Researcher: The target is a DUF2383 domain-containing protein from Flavobacterium: MNIKKSVDVLNNLIASHKDRVIAYQNAKKGFNENDLVQLFNEFEKTSNLFNEDLIFELNKINGATKENTKNHNFIDKIWGNLKMNILIKDKEEILNRLEYSEFEILKVYKNSLTNNTDFIPKKLNQILQQQQILLTNQHDKIKDLGDSMIAKSSMSF

The starting design is a 65-residue minibinder: MLSPPEAIDSFLSQASRLMRAARAGDPDALARLARLMDRLGREHPQHRPFLDRYGAKVKKRFARR

This is the structural model for those sequences.
């Protein structure tokens, strides 16, 4: 195990999921449809549950080192300064921003798994692969929703 | 250099408005969107993979008239 690479991977993913929680908390404010709000609540819950697992793995490593907390603020730039706490009421803009967010968190997983396969613990690698599978499913749901909303906007209003 | 997060935030806001203008029949909106995407990709190359995907979405929406 490379301790620095494992800590960097975990901090980056934890920060990405914190931002994803905020993104869905803000996104559901722009929608009245119960099924969409429930979908966004599911994705928020997914990120919170994934972070519990990631934080547990980070704490196992932190029992061995002190350097982990200094680097994560520079790594969470994926969403870093996207101000999703600003109220956006345009549903098309909300969905475009969610599609960007989903694209970027999957890129973080891909880079983490591709660049660090031999440097992170086997258990951590398995956790990330399982999380990536579920996140890919959720990303596809947001993409389908965005495609559907574009079709509706062309026809209604 | 770390790109300012303002660039992607500004892009997402402007692109959404141009998509609405294109739906409403503005004949220049898609050309303006293409220039906006090109500028973001040149000034912030880390966004090119997302822009390729976003461009495919735009093409799908406005193709086959």
């Amino acid at each position: 195990m490379n301790i620095k690479k494992s800590v960097d991977v975990l901090n980056n993913l934890i920060a990405s999921h914190k931002d994803r929680v905020i993104a869905y908390q803000n996104a559901k404010k722009g929608f009245n449809e119960n099924d969409l709000v429930q979908l966004f609540n599911e994705f928020e819950k997914t990120s919170n549950l994934f972070n519990e697992d990631l934080i547990f793995e980070l704490n196992k490593i932190n029992g061995a080192t002190k350097e982990n907390t200094k680097n994560h603020n520079f790594i969470d730039k994926i969403w870093g300064n996207l101000k999703m706490n600003i109220l956006i009421k345009d549903k098309e803009e909300i969905l475009n921003r969610l599609e960007y967010s989903e694209f970027e968190i999957l890129k973080v997983y891909k880079n983490s798994l591709t660049n660090n396969t031999d440097f992170i613990p086997k258990k951590l690698n398995q956790i990330l692969q399982q999380q990536q599978i579920l996140l890919t499913n959720q990303h596809d749901k947001i993409k389908d929703l965005g495609d559907s909303m574009i079709a509706k906007s062309s026809m209604s209003f | 250099m770390l790109s300012p997060p303002e660039a992607i935030d500004s892009f997402l806001s402007q692109a959404s408005r141009l998509m609405r203008a294109a739906r409403a029949g503005d004949p220049d909106a898609l050309a303006r969107l293409a220039r906006l995407m090109d500028r973001l990709g040149r000034e912030h190359p880390q966004h090119r993979p997302f822009l390729d995907r976003y461009g495919a979405k735009v093409k799908k929406r406005f193709a086959r008239r």

How does it sit?

Modeller: Its first and third helices face the target. Binder Ile8, Leu12, His47, Pro49 and Phe50 cover the target's aromatic Tyr100 and Phe103, while salt bridges reach target Asp90, Glu92, Arg97, Glu99 and Asp147. Residues numbered above 65 always belong to the target. All structures and effects on binding are computed, not measured.

Researcher: What do Tyr54 to His and Arg61 to Ala do?

Modeller: They are expected to reduce affinity greatly. In the parent, the best design so far, Tyr54 hydrogen-bonds to target Asn96, and Arg61 pairs with Glu92 and rests against Ile150. The mutant cannot be placed reliably, so its contacts are unknown.

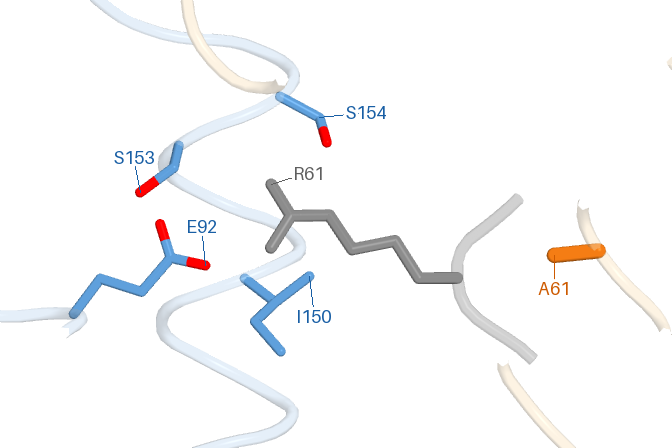
Arg61 to Ala, overlaid on the parent's pose, with the old side chain gray, the new orange, and target Glu92, Ile150 and Ser154 blue. Here and below, any dashes link polar atoms that lie close in one sampled model; only those that persist from model to model count as bonds in the text.

Researcher: And Pro49 to Trp with Lys57 to Leu?

Modeller: Predicted binding is reduced. Tryptophan keeps proline's contact with target Phe103 and adds Lys107, but leucine cannot reproduce lysine's hydrogen bond to Asn96 or salt bridge to Glu99. The polar losses may outweigh the added packing.

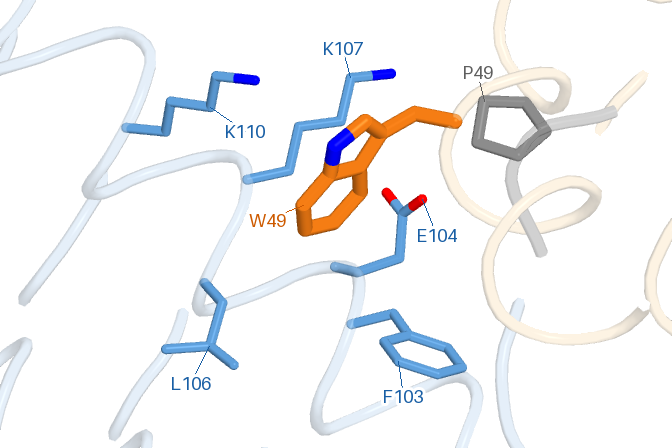
Pro49 to Trp, beside target Phe103 and Lys107.

Researcher: What about Pro5 to Leu and Leu12 to Ile?

Modeller: Predicted binding is essentially unchanged, so the parent stays. Ile12 meets target Asn96, Arg97 and Tyr100 as leucine does. Leu5 adds packing against Phe74, Lys77 and Ile78, while binder Tyr54 loses its hydrogen bond to Asn96.

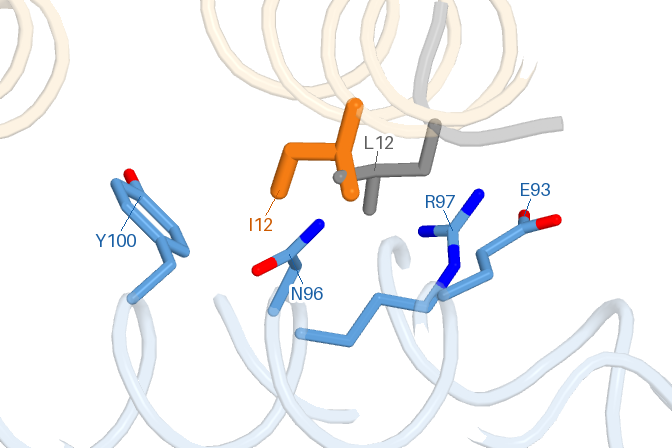
Leu12 to Ile, among target Asn96, Arg97 and Tyr100.

Researcher: Gln46 to Ser with Arg53 to Leu?

Modeller: Predicted binding is improved, and this design becomes the parent. Position 46 gives up a backbone hydrogen bond to target Lys107. Leu53 loses arginine's bond to His139 but stays against Phe103, whose ring may suit a compact, uncharged neighbour.

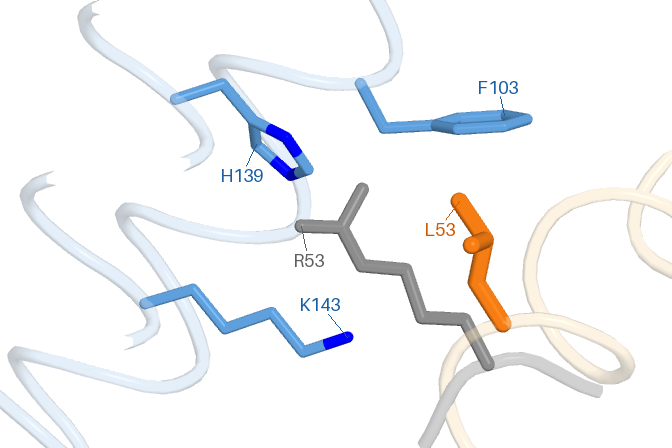
Arg53 to Leu, near target Phe103, His139 and Lys143.

Researcher: How does Met19 to Gln fare?

Modeller: It is expected to reduce affinity sharply. Methionine only grazes target Glu92, and glutamine grazes Glu92 and Asn96, so the contacts do not explain the drop.

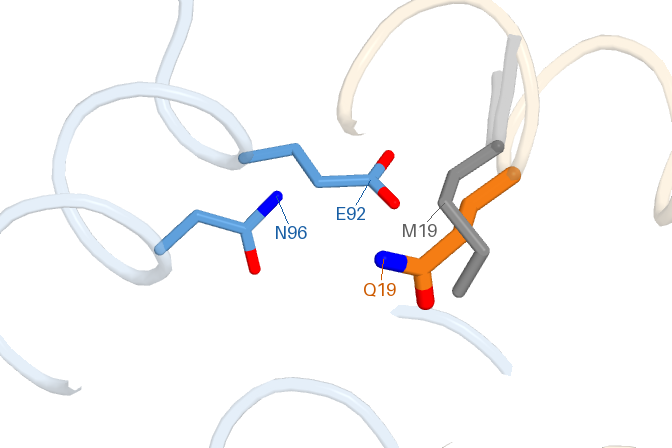
Met19 to Gln, near target Glu92 and Asn96.

Researcher: And Phe50 to Gln?

Modeller: Predicted binding is reduced. Phenylalanine lies against target Tyr100 and Phe103, whereas glutamine meets Ser154, Met155 and Phe157 in a different pose. The aromatic cluster probably helps hold the binder in place.

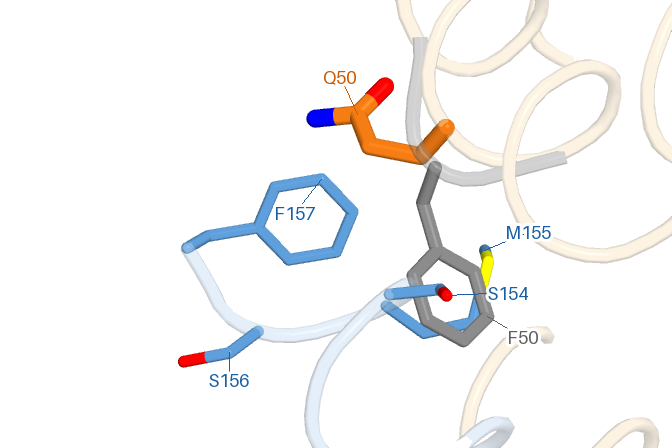
Phe50 to Gln, with the parent overlaid on the new pose near target Ser154, Met155 and Phe157.

Researcher: What happens with Leu53 to Phe?

Modeller: This mutation is expected to reduce affinity. The ring keeps target Phe103 and also reaches His139 and Lys143. More contact brings no benefit, perhaps because the site accommodates bulk poorly.

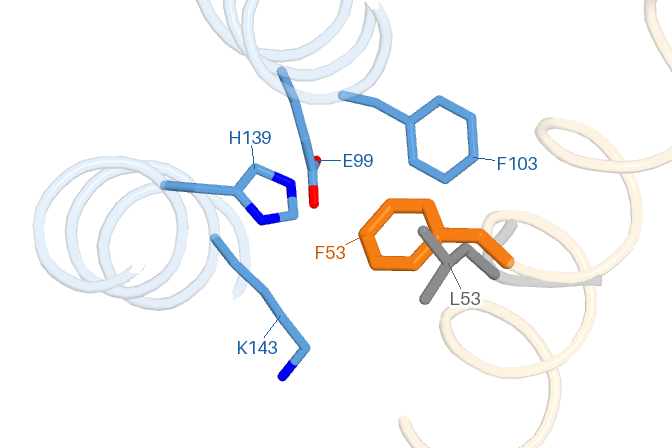
Leu53 to Phe, beside target Phe103, His139 and Lys143.

Researcher: Asp9 to Glu together with Arg20 to Lys?

Modeller: Predicted binding is reduced, although both charges are preserved. Glu9 retains the salt bridge to target Arg97 but loses the backbone hydrogen bond there and the hydrogen bond to Asn81. Lys20 lacks arginine's bridge to Asp90. Side-chain geometry seems to matter beyond charge.

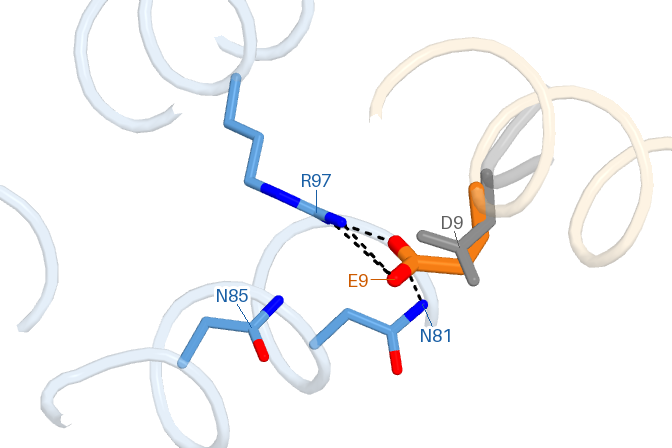
Asp9 to Glu, near target Asn81 and Arg97.

Researcher: What about Asp9 to Asn and Leu53 to Asp?

Modeller: Predicted binding is about the same, and the parent is kept. Asn9 hydrogen-bonds to target Arg97 but loses the salt bridge. Asp53 keeps Phe103, bonds to His139 and pairs with Lys143, yet sits near the similarly charged Glu99. Gains and losses may cancel.

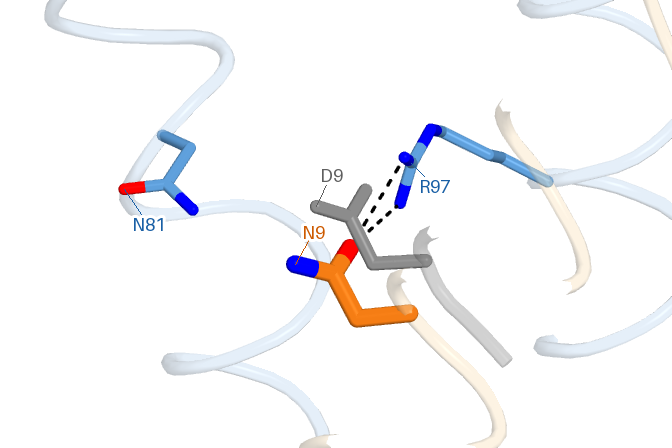
Asp9 to Asn, beside target Asn81 and Arg97.

Researcher: Ile8 to Phe with Leu12 to Tyr?

Modeller: Predicted binding is greatly reduced. Both original side chains press against target Tyr100, with Leu12 also touching Asn96 and Arg97. No dependable pose emerges for the mutant, possibly because two rings overfill this space.

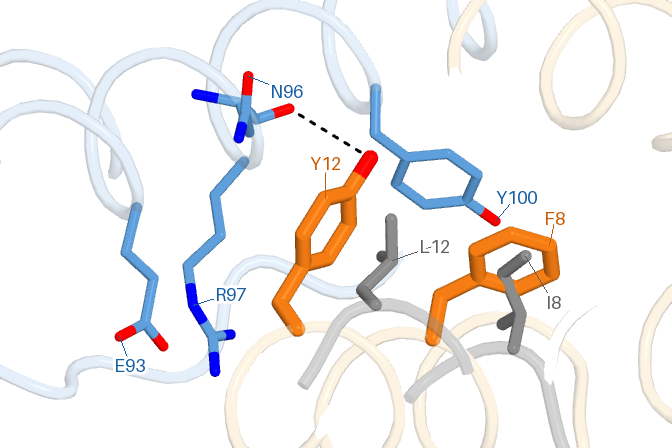
Leu12 to Tyr and Ile8 to Phe, with target Asn96, Arg97 and Tyr100.

Researcher: And Ser16 to Leu?

Modeller: It is expected to reduce affinity substantially. Leucine lies against target Glu92 and Glu93 but forfeits serine's hydrogen bond to Asn96. Despite new contacts elsewhere, binder Lys57 also loses its bond to Asn96, and Arg61 its salt bridges. A larger, greasy residue appears ill suited to this acidic patch.

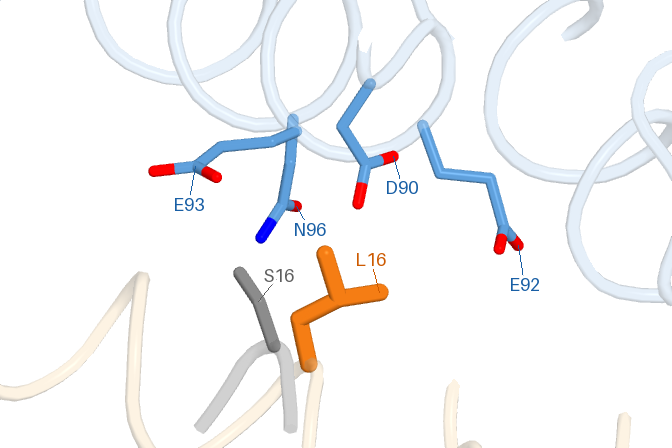
Ser16 to Leu, among target Glu92, Glu93 and Asn96.

Researcher: How about Ile8 to Leu and Ser16 to Glu?

Modeller: Predicted binding is sharply reduced. Glu16 loses the bond to target Asn96 and brings negative charge close to Glu93, a likely repulsion. Position 8 leaves Tyr100, the pose shifts, and binder Asp9 loses its bonds to Arg97. Either mutation could contribute.

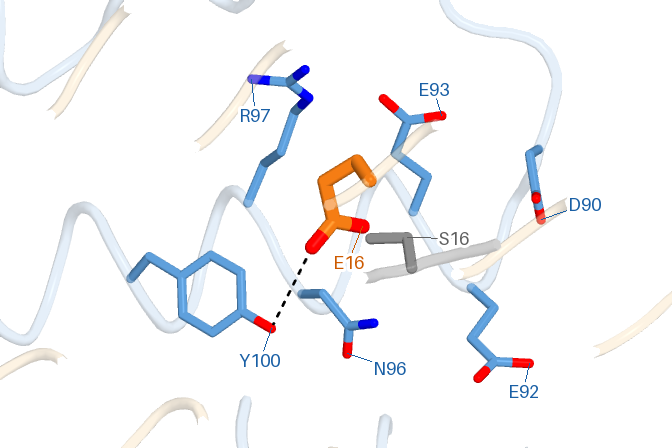
Ser16 to Glu, near target Glu93, Asn96 and Arg97.

Researcher: Ile8 to Met with Arg61 to Glu?

Modeller: The pair is expected to enhance affinity, and both are carried forward. Met8 keeps the packing against target Tyr100. Glu61 gives up salt bridges to Glu92 and Asp147 and merely brushes Ile150 and Ser154, while binder Ser16 switches its hydrogen bond from Asn96 to Asp90. Those bridges look dispensable, but the contacts do not clearly explain the gain.

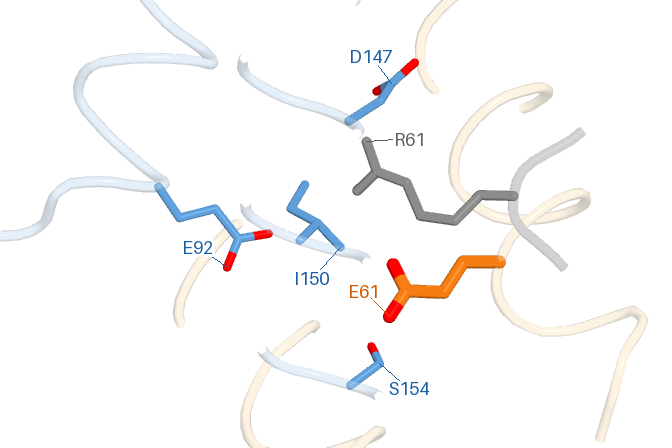
Arg61 to Glu, with target Glu92, Asp147, Ile150 and Ser154.

Researcher: What does Leu53 to Arg do in this parent?

Modeller: Predicted binding is greatly reduced. Arginine keeps target Phe103, regains the bond to His139 and pairs with Glu99, but its length and positive charge may be costly near Lys143. This reversal suggests that Leu53 contributes to the earlier improvement.

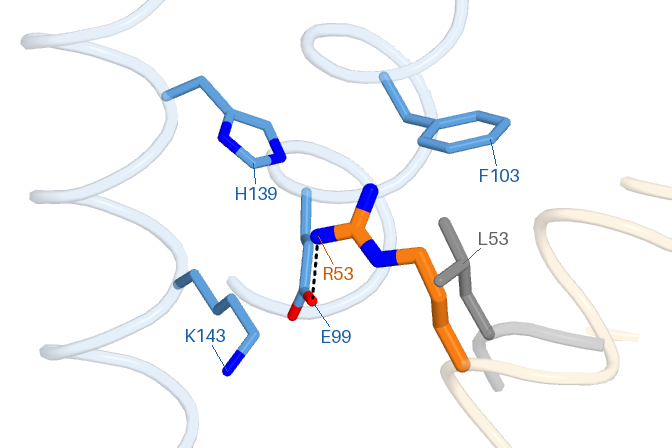
Leu53 to Arg, among target Glu99, Phe103, His139 and Lys143.

Researcher: And Ser3 to Thr with Pro5 to Gln?

Modeller: They are expected to reduce affinity markedly. Neither original residue has a stable target contact, nor does Thr3, and Gln5 only skims Gly80 and Asn81. Binder Ser16 loses its packing against Glu92, but such small changes hardly account for the result.

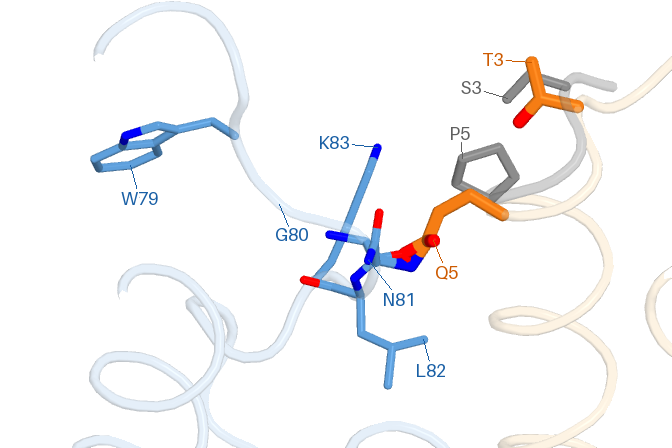
Pro5 to Gln and Ser3 to Thr, with target Gly80 and Asn81.

Researcher: What about Lys57 to Leu alone?

Modeller: Predicted binding is severely reduced. Lysine hydrogen-bonds to target Asn96 and pairs with Glu99. Leucine's side chain can do neither, and the design has no reliable placement, which suggests that Lys57 is an anchor.

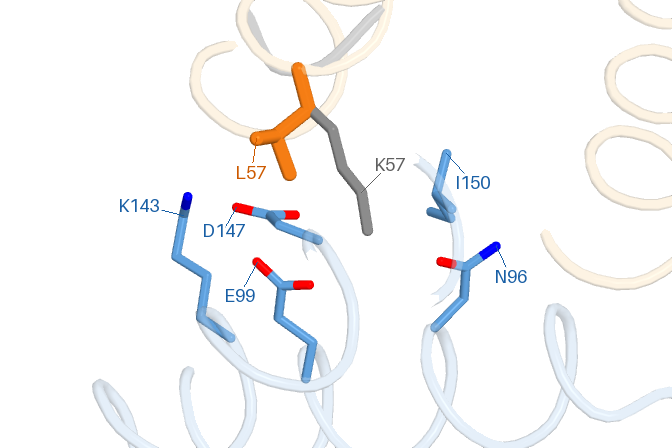
Lys57 to Leu, overlaid on the parent's pose near target Asn96 and Glu99.

Researcher: How does Glu61 to Ser fare?

Modeller: It is expected to enhance affinity, and it is kept. Serine, like glutamate, only brushes target Ile150, but binder Arg20 gains a salt bridge to Glu92 and Arg23 a hydrogen bond to Ser153. Removing negative charge near an acidic surface may help.

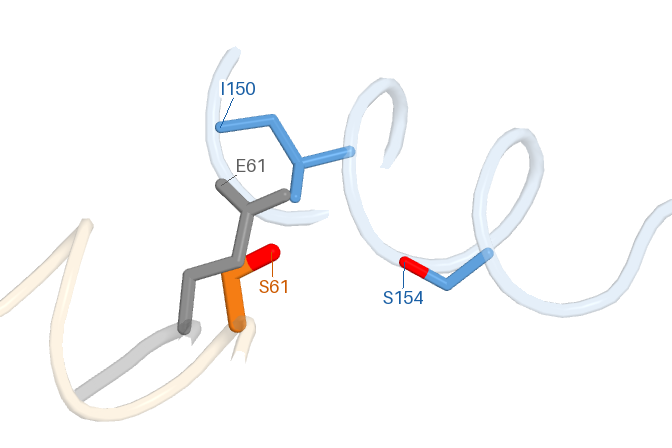
Glu61 to Ser, beside target Ile150 and Ser154.

Researcher: Which design is best overall?

Modeller: The one carrying Ile8 to Met, Gln46 to Ser, Arg53 to Leu and Arg61 to Ser. Its interface is confidently modelled, and predicted binding is greatly improved over the start: MLSPPEAMDSFLSQASRLMRAARAGDPDALARLARLMDRLGREHPSHRPFLDLYGAKVKKSFARR

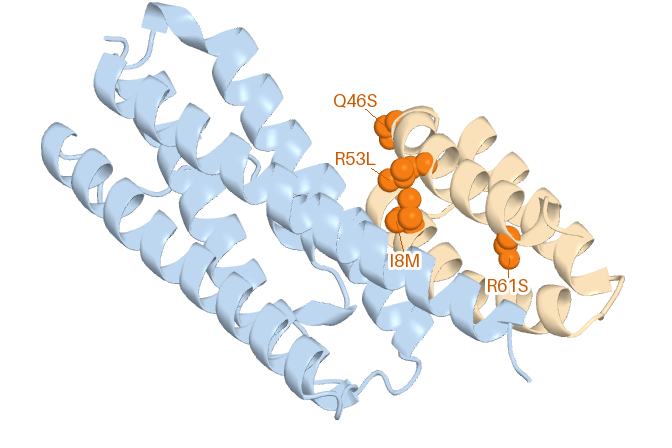
The final complex, with the target pale blue, the binder pale orange and side chains that differ from the start as orange spheres.

Researcher: What does this target want from a binder?

Modeller: The predictions favor a largely hydrophobic centre over target Tyr100 and Phe103, with nonaromatic side chains at binder positions 8 and 12 and phenylalanine at 50, alongside His47 and Pro49. Around it they favor well-placed polar groups: Asp9 for target Arg97, a small Ser16 plus Arg20 and Arg23 for the acidic patch around Glu92, and Lys57 for Glu99. Leucine suits position 53, and a small neutral serine suits 61.

They disfavor leucine at 16 or 57, arginine or phenylalanine at 53, and glutamine at 19 or 50. Paired mutations also caution against rings at 8 and 12 and an acid at 16. Extra contacts alone, even salt bridges, do not ensure better predicted binding.